# Designing a minibinder against a Lysobacter enzymogenes DUF4189 protein

Target, a DUF4189 domain-containing protein from Lysobacter enzymogenes: MRSQSIALLLATLLMPGAALSCPQGTVPQQGVGWQGCAPVPGTAPTSSPHAKAREVWEDRWGAIALNRSNISAGFGSASGLRRKKQAESAALKDCRSKGIEQCQVEFIYYSQCAVIVWGDRTSNITGASSIEHARDIGMEKCEQTKDTNCEVLFSQCSYPERIQ

Starting binder, 73 residues: QEPFRYVRMTREEREEFKRDFEERYGKLAGEMLESLSDEELDLFYNMVRYAAENGLPPEFGFSFALPKDADDQ

Backbone model:
């Protein structure tokens, strides 16, 4: 059973949910704790004219900081900042400002959205390409752990910003 | 235009990829990659490669459950 990692990945191709969001030339794949769009072998590169587009996009960064030894104390966050280190520093500052001890950056997101689902017994952090996807994943995980009072406590995106 | 081809990483390349991934996505993401089989890790690498070759952000998501100390025991 464990030697069937490739077979497990093939089986996950039959999972419904993600097929609607995968770009052309990719198919949904998932495993424990992750999901994504895997390219189909032999797929030609996108012929989109945007490869030569006049638009220039810059990444924007977000981060989540917390104390993993005391999840109940909460978290700090930053979203949409121009540099990764800036987002990390801002998330740490936010975390410390709430009186949380031993804050560390645990999650970084760019070109993604982050959602934190909060239950009575657990929390989860989910990153995905949209808030809708991240929320659905996070809520489902909260329910799968048999938690109660599952709610979205945080949702933000750090998408690229057009600068030209 | 070259069709996309999957590649397999060497053992050393896998370790470097895991370090780079943690740098970009944080400690929880790095821990998740440490739990993957070589086949899954190569799959992630190829998803990142594909996105980069097409000028796109990678299309993947993660979810990390963090216990609150079993009801603040």
């Amino acid at each position: 059973m464990r030697s069937q990692s490739i077979a497990l990945l093939l089986a996950t191709l039959l999972m419904p949910g993600a097929a609607l969001s995968c770009p052309q030339g990719t198919v949904p794949q998932q495993g424990v704790g992750w999901q994504g769009c895997a390219p189909v072998p032999g797929t030609a590169p996108t012929s989109s004219p945007h490869a030569k587009a006049r638009e220039v996009w810059e990444d924007r960064w977000g981060a989540i900081a917390l104390n993993r030894s005391n999840i109940s104390a909460g978290f700090g966050s930053a979203s949409g900042l121009r540099r990764k280190k800036q987002a990390e520093s801002a998330a740490l500052k936010d975390c410390r400002s709430k009186g949380i001890e031993q804050c560390q950056v645990e999650f970084i997101y760019y070109s993604q959205c982050a959602v934190i689902v909060w239950g009575d017994r657990t929390s989860n952090i989910t990153g995905a390409s949209s808030i809708e996807h991240a929320r659905d994943i996070g809520m489902e995980k909260c329910e799968q752990t048999k938690d109660t009072n599952c709610e979205v406590l945080f949702s933000q995106c750090s998408y690229p910003e057009r600068i030209q | 235009q070259e069709p996309f081809r999957y590649v397999r990483m060497t053992r050393e390349e896998r370790e470097e990829f895991k370090r780079d991934f943690e740098e970009r996505y944080g400690k929880l993401a790095g821990e998740m990659l440490e739990s993957l089989s070589d086949e899954e890790l190569d799959l992630f690498y190829n998803m990142v490669r594909y996105a980069a070759e097409n000028g796109l952000p990678p299309e993947f998501g993660f979810s990390f459950a963090l216990p609150k100390d079993a009801d603040d025991q």

The site is broad and rich in strands. The binder's single strand, residues 60–66, makes backbone hydrogen bonds with target Gly33 and Gln35 on one side and Ser123, Ile125 and Gly127 on the other. Helices 1 and 2 meet target residues 104–110, helix 3 covers target Trp34 through Pro39, and the N-terminal loop follows target residues 39–45.

All structures and outcomes here are computational predictions, with no measurement behind them. Each candidate carries one or more replacements in the binder and is compared with the template, the best design so far.

## 1. Gly61Ser

With Gly61Ser, predicted binding is much weaker. Gly61, in the binder's strand, pairs its backbone with target Gln35. Serine instead hydrogen bonds to target Asn124 and Thr126, and the pose shifts, costing the N-terminal loop several contacts. In this template, even a small side chain seems to disturb the strand pairing.

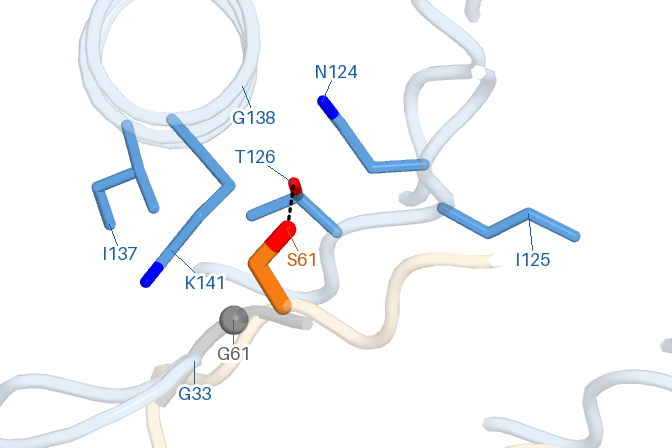
Gly61Ser near target Asn124 and Thr126, with the old binder laid onto the new pose, the old side chain gray, the new one orange and target residues blue. The close-ups each come from a single predicted structure, whose polar contacts are dashed; the text counts only contacts that most of the models share.

## 2. Glu2Gly, Phe44Tyr, Leu66Met

The combination of Glu2Gly, Phe44Tyr and Leu66Met scores far below the template. Locally, little changes. Tyr44 in helix 3 still rests on target Trp34, Met66 in the strand keeps target Ile71 and Ile125, and Gly2 gives up only a marginal loop contact. Elsewhere, binder Tyr6 leaves target Pro39 and binder Phe64 leaves target Phe107. No single replacement can be blamed.

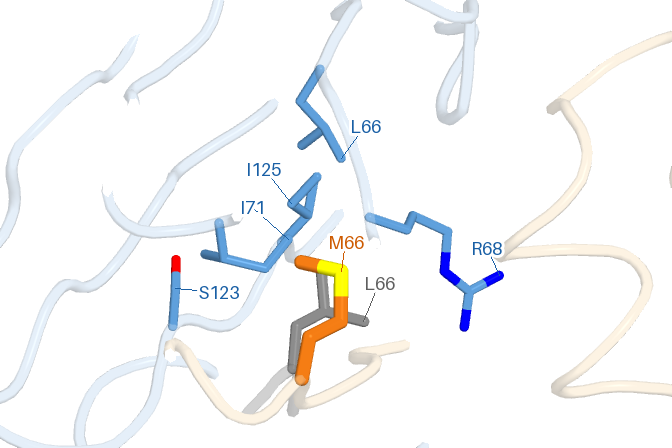
Leu66Met among target Leu66, Ile71 and Ile125.

## 3. Glu2Asn, Phe4Leu, Phe64Met

Glu2Asn, Phe4Leu and Phe64Met together weaken predicted binding. In the N-terminal loop, Phe4 lay against target Pro39 and made backbone bonds to Gly42 and Thr43; leucine only grazes that segment, and Asn2 has no lasting contact. Met64 keeps the strand's backbone bond to target Ile125 but loses Phe107. Removing either aromatic ring could account for the decline.

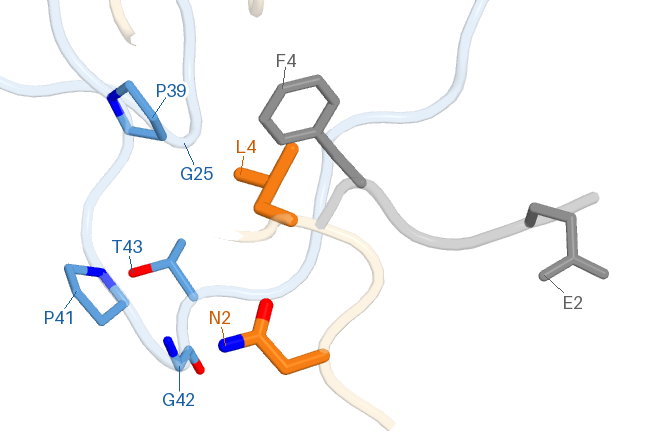
Phe4Leu and Glu2Asn beside target Pro39, Gly42 and Thr43.

## 4. Tyr6Trp

Tyr6Trp scores below the template. Both rings let this loop position pack against target Pro39 and Pro41, but only tyrosine hydrogen bonds to the Pro39 backbone. The bulkier indole thus drops a polar contact without finding a new partner, which may explain the result.

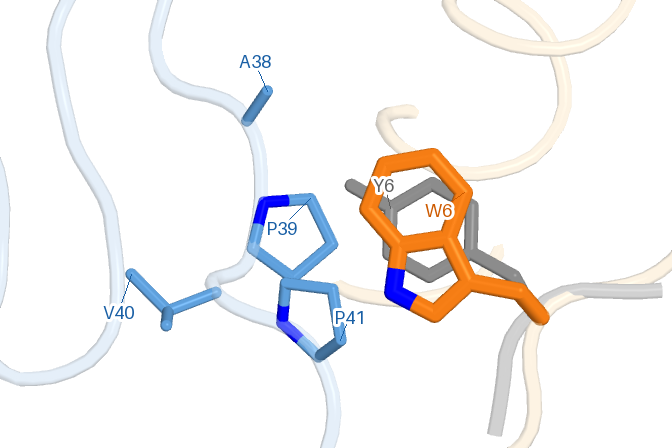
Tyr6Trp against target Pro39 and Pro41.

## 5. Gly26Ala

Predicted binding falls sharply with Gly26Ala, and the model cannot place the binder reliably. Gly26 links helices 1 and 2 and only brushes target residues 106–108, while its neighbors make backbone bonds to target Glu106 and Ile108. The turn may need a backbone shape peculiar to glycine, or may lack room for a methyl group.

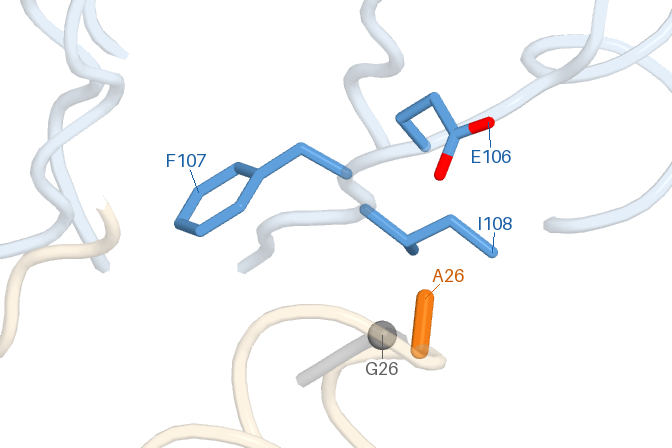
Gly26Ala next to target Glu106, Phe107 and Ile108.

## 6. Pro3Gln, Gly26Trp, Ser63Pro

A candidate carrying Pro3Gln, Gly26Trp and Ser63Pro scores far below the template, again without a dependable pose. Pro3 had rested on target Gly42, and Ser63 had bonded to the target Gly33 backbone and to Thr126. Proline lacks the amide hydrogen used in strand pairing, and tryptophan occupies a turn where even alanine is disfavored. Either could be enough.

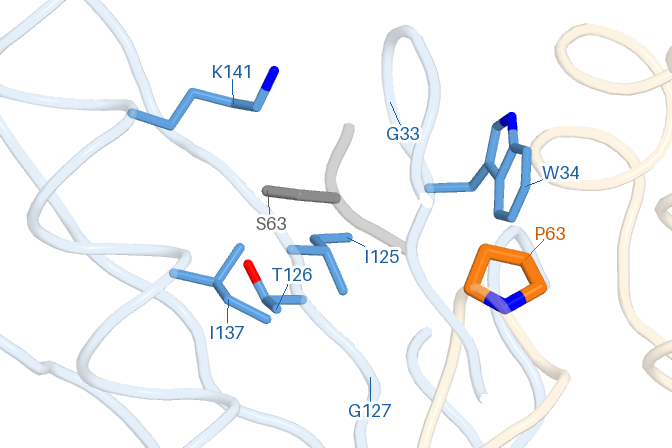
Ser63Pro near target Gly33 and Thr126, with the variant laid onto the earlier design's pose.

## 7. Pro3His

Pro3His gives weaker predicted binding. Histidine keeps the loop's contact with target Gly42 and adds Thr43, while binder Asn54 loses its bond to the target Thr46 backbone. Proline's rigidity may be worth more here than the extra contact.

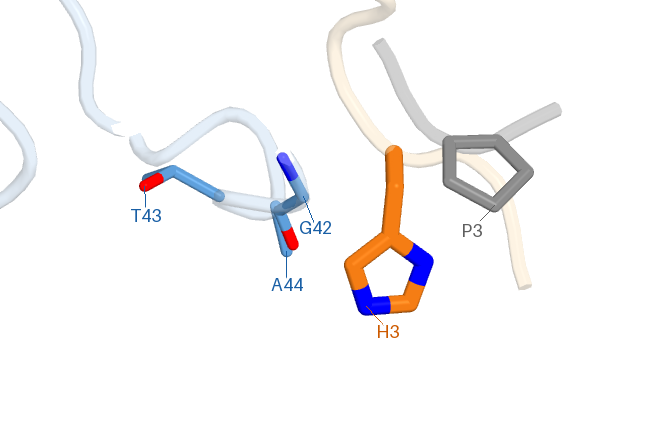
Pro3His alongside target Gly42 and Thr43.

## 8. Ser37Gln

Ser37Gln scores about level with the template, which is retained. Neither side chain at this loop position stays in touch with the target. Binder Glu40 picks up target Trp34 and binder Tyr25 loses its hydrogen bond to target Tyr110, with no evident net effect.

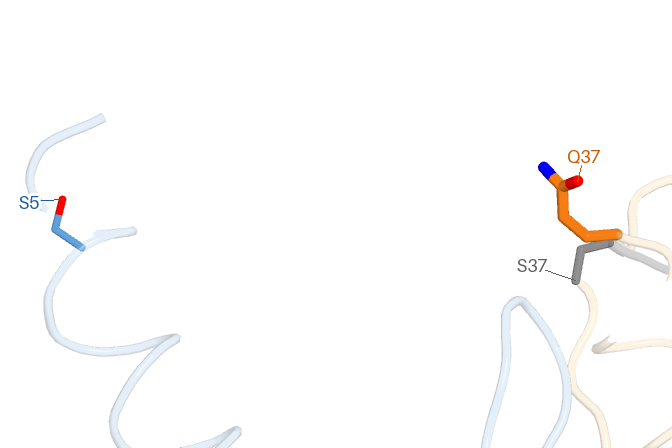
Ser37Gln, shown with target Ser5.

## 9. Tyr25Asp, Asn46Ser, Tyr50Trp

With Tyr25Asp, Asn46Ser and Tyr50Trp, predicted binding is far weaker. Asp25 in helix 1 keeps the backbone bond to target Ile108 but loses all contact with Tyr110, plausibly because a short, charged side chain covers an aromatic ring poorly. In helix 3, Ser46 gives up a faint contact with target Pro39, and Trp50 trades target Thr26 and Thr43 for Pro45. Binder Tyr6 also comes off both its prolines. These effects cannot be separated.

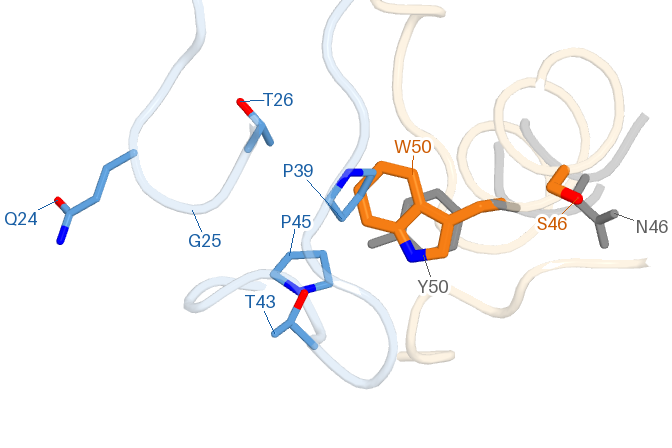
Tyr50Trp and Asn46Ser near target Thr26, Pro39 and Pro45.

## 10. Pro3Ala, Glu23Asn, Phe44Val

Pro3Ala, Glu23Asn and Phe44Val put the candidate below the template. Ala3 still touches target Gly42, and Val44 still touches target Trp34. Neutral Asn23 in helix 1 retains a backbone bond to target Lys84 but cannot form the salt bridge. That loss is one possible cause, alongside a more flexible loop and a smaller side chain at 44.

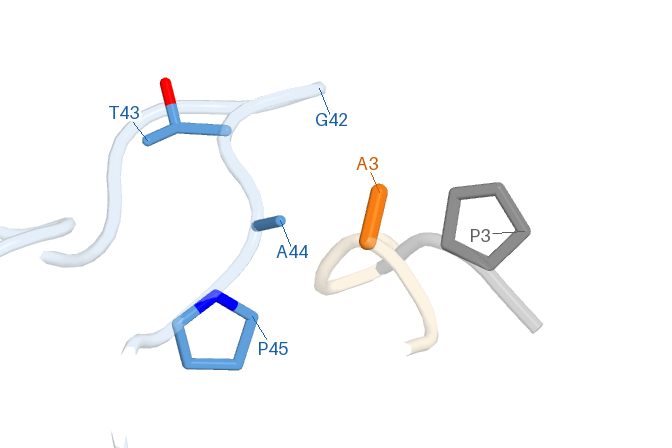
Pro3Ala beside target Gly42 and Thr43.

## 11. Glu31Arg

Predicted binding weakens with Glu31Arg. Glu31 in helix 2 forms a salt bridge with target Arg68, and the replacement puts two positive charges close together. Turning attraction into repulsion is the likely explanation.

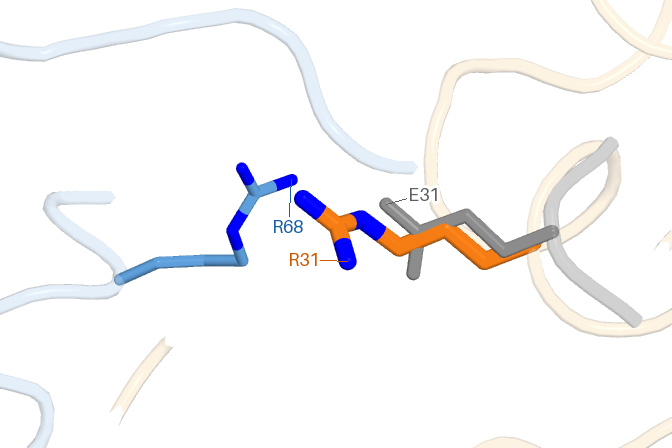
Glu31Arg facing target Arg68.

## 12. Phe62Leu

Phe62Leu scores above the template and takes its place. Like phenylalanine, leucine at this strand position packs against target Phe107 and pairs its backbone with Gly127. Binder Met32 gains target Gly33, but several other contacts lapse, including that of binder Glu59 with target Cys37. A smaller hydrophobic side chain may fit more easily, though the contacts do not explain the gain.

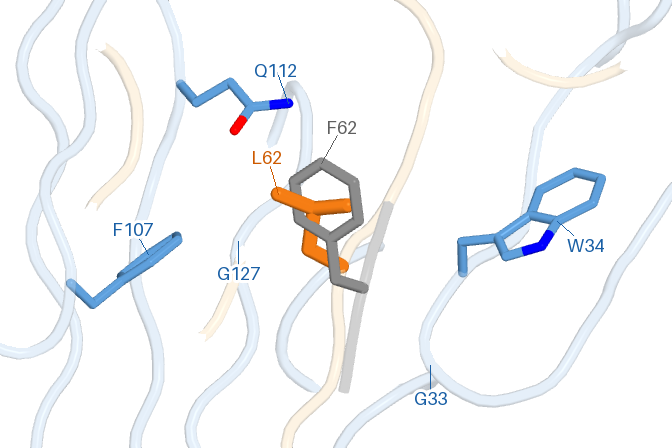
Phe62Leu near target Phe107 and Gly127.

## 13. Leu36Met

Leu36Met leaves predicted binding essentially unchanged and is not carried forward. Both hydrophobic side chains reach from their loop to target Trp34, suggesting that this contact does not depend on an exact shape.

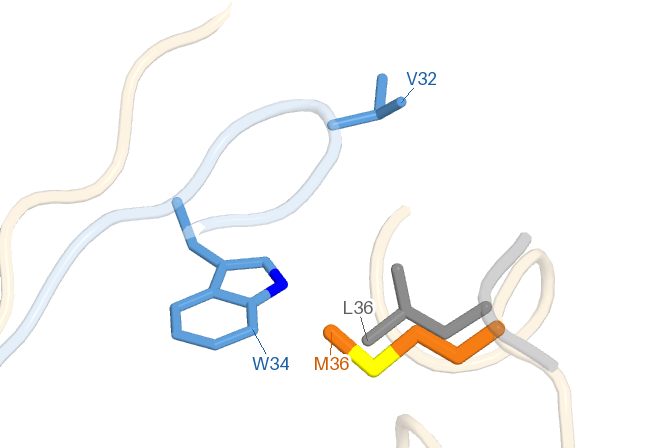
Leu36Met beside target Val32 and Trp34.

## 14. Phe64Ile

The Phe64Ile candidate scores far below the template. Here Phe64 spans target Phe107 and Ile125. Isoleucine keeps Phe107 and the backbone bond to Ile125, but no longer packs against Ile125, and binder Leu62 loses Phe107. A short, branched side chain probably fills this hydrophobic patch less well than a flat ring.

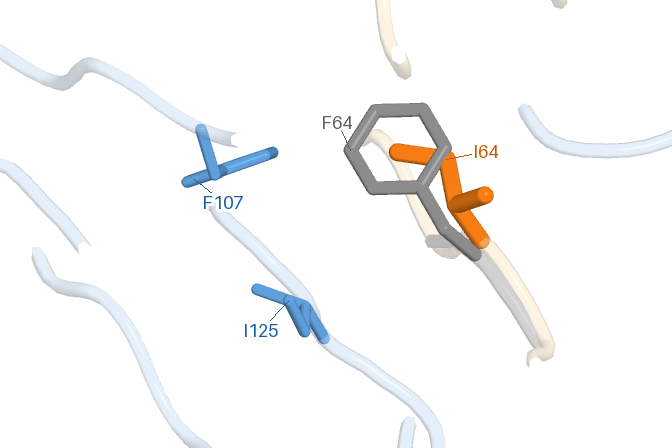
Phe64Ile with target Phe107 and Ile125.

## 15. Gly61Ser

On the template containing Leu62, Gly61Ser makes predicted binding weaker. As in candidate 1, serine turns to target Thr126, the backbone bond to target Gln35 disappears and the pose shifts. New contacts from binder Pro57 and Pro58 apparently do not compensate.

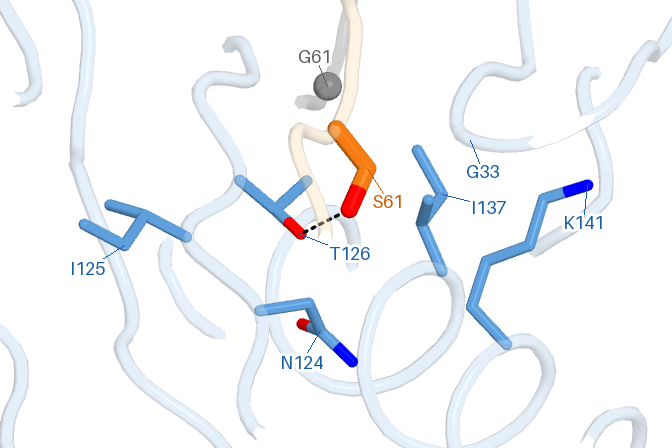
Gly61Ser near target Ile125 and Thr126, with the old binder laid onto the new pose.

## 16. Lys27Arg, Phe64Ile, Ala70Gly

Lys27Arg, Phe64Ile and Ala70Gly score far below the template. Arg27 in helix 2 preserves the bonds to target Gln104 and Glu106, and loop position 70 has no persistent contact either way. Ile64 repeats the packing losses of candidate 14, where it caused a large drop alone, so it is the likely cause.

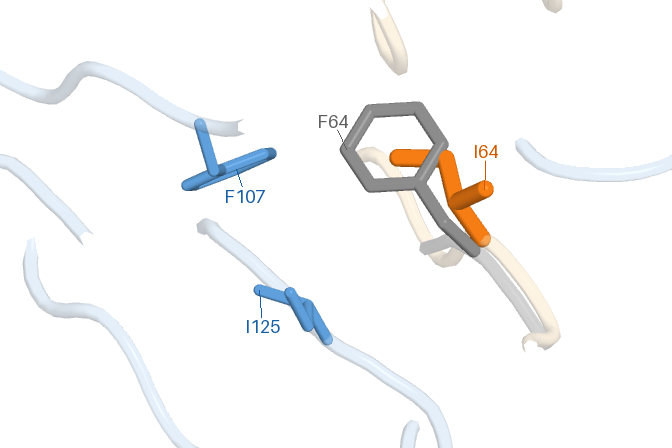
Phe64Ile beside target Phe107 and Ile125.

## 17. Glu2Arg, Leu28Phe, Lys68Arg

Predicted binding is much weaker with Glu2Arg, Leu28Phe and Lys68Arg. Arg2 remains peripheral, and Phe28 in helix 2 adds target Ile125 to its contacts. In the C-terminal loop, binder Arg68 keeps target Trp118, Arg121 and Thr122 but exchanges Ile71 for Ser72 and Ser123. Binder Tyr6 loses target Pro39. The larger side chains may crowd the interface, but the contacts identify no clear cause.

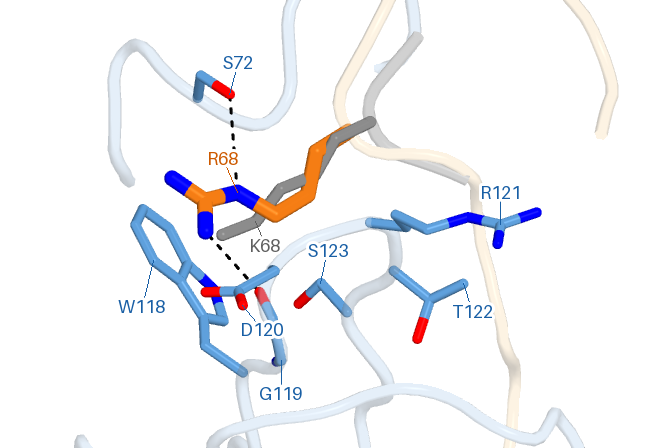
Lys68Arg among target Ser72, Trp118, Arg121 and Thr122.

## 18. Tyr25His, Glu59Leu, Ala65Thr

Tyr25His, Glu59Leu and Ala65Thr give stronger predicted binding, and all three enter the template. His25 keeps a ring against target Tyr110 and the backbone bond to Ile108. Just before the strand, Glu59 had been hydrogen bonded to target Ser129; leucine instead packs against target Pro23 and Cys37 and pairs with the Cys37 backbone. Within the strand, Ala65 made little contact, whereas threonine meets target Thr122 and hydrogen bonds to Asn124. A nonpolar side chain at 59 and a strand-favoring one at 65 both look suitable, but neither is tested alone.

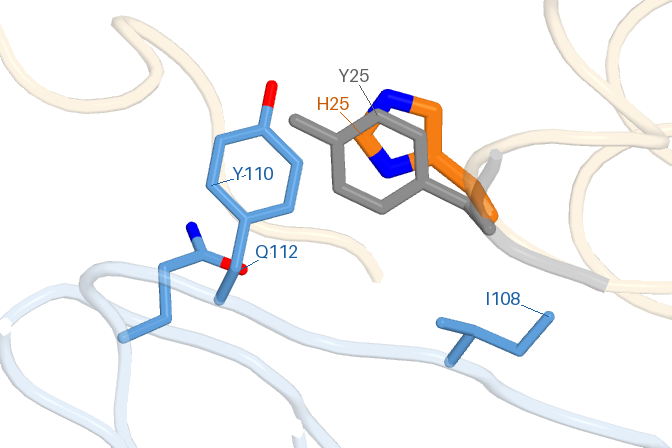
Tyr25His with target Ile108, Tyr110 and Gln112.

## 19. Gly61Ser

On this template, Gly61Ser scores about the same as glycine and is not adopted. Serine now keeps the backbone bond to target Gln35 and rests against Ala128. The earlier penalties therefore seem tied to the displaced pose rather than to serine itself. The replacements from candidate 18 may hold the strand in place.

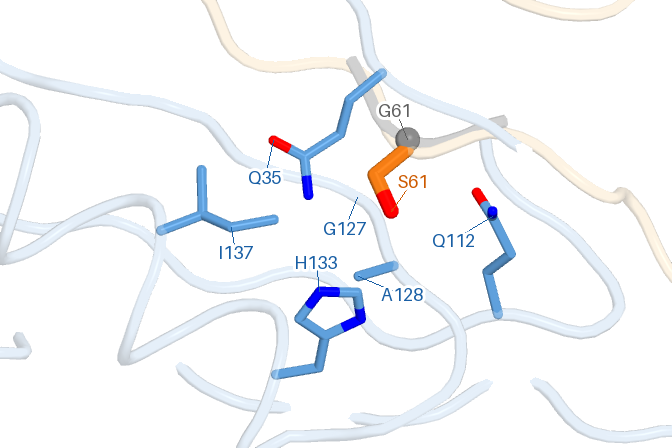
Gly61Ser near target Gln35, Gly127 and Ala128.

## The resulting design

The best design is candidate 18, which carries Tyr25His, Glu59Leu, Phe62Leu and Ala65Thr. It scores far above the starting binder, and its interface is predicted with confidence.

Final sequence: QEPFRYVRMTREEREEFKRDFEERHGKLAGEMLESLSDEELDLFYNMVRYAAENGLPPLFGLSFTLPKDADDQ

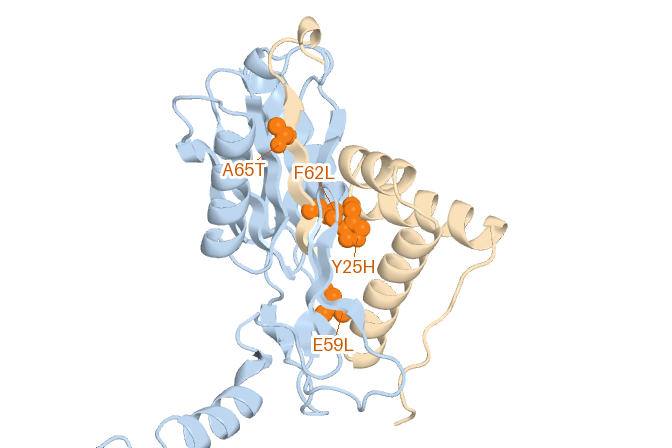
The whole final complex, with the target pale blue, the binder pale orange and side chains that differ from the start as orange spheres.

## What this target wants from a binder

The predictions favor a binder strand that pairs with the target on both sides. They prefer phenylalanine at 64, over target Phe107 and Ile125, and leucine over phenylalanine at 62. Glycine is the safer choice at 61, since serine is tolerated only where the pairing with target Gln35 survives. Leucine at 59 and threonine at 65 are supported as a group with histidine at 25, whose ring lies on target Tyr110.

Around the strand, the favored design keeps glycine in the turn at 26 and glutamates at 23 and 31, opposite target Lys84 and Arg68; only the charge at 31 is tested alone. Binder Met32, Leu43 and Phe44 cover target Trp34, and binder Lys68 lies against target Trp118. Binder Pro3, Phe4, Tyr6 and Tyr50 line the target's proline-rich stretch, while positions 36 and 37 accept the conservative changes tried.

The predictions argue against a side chain at 26, a positive charge at 31, isoleucine at 64, histidine at 3 and tryptophan at 6. Extra contacts alone are a poor guide, because several candidates gain them and still have weaker predicted binding.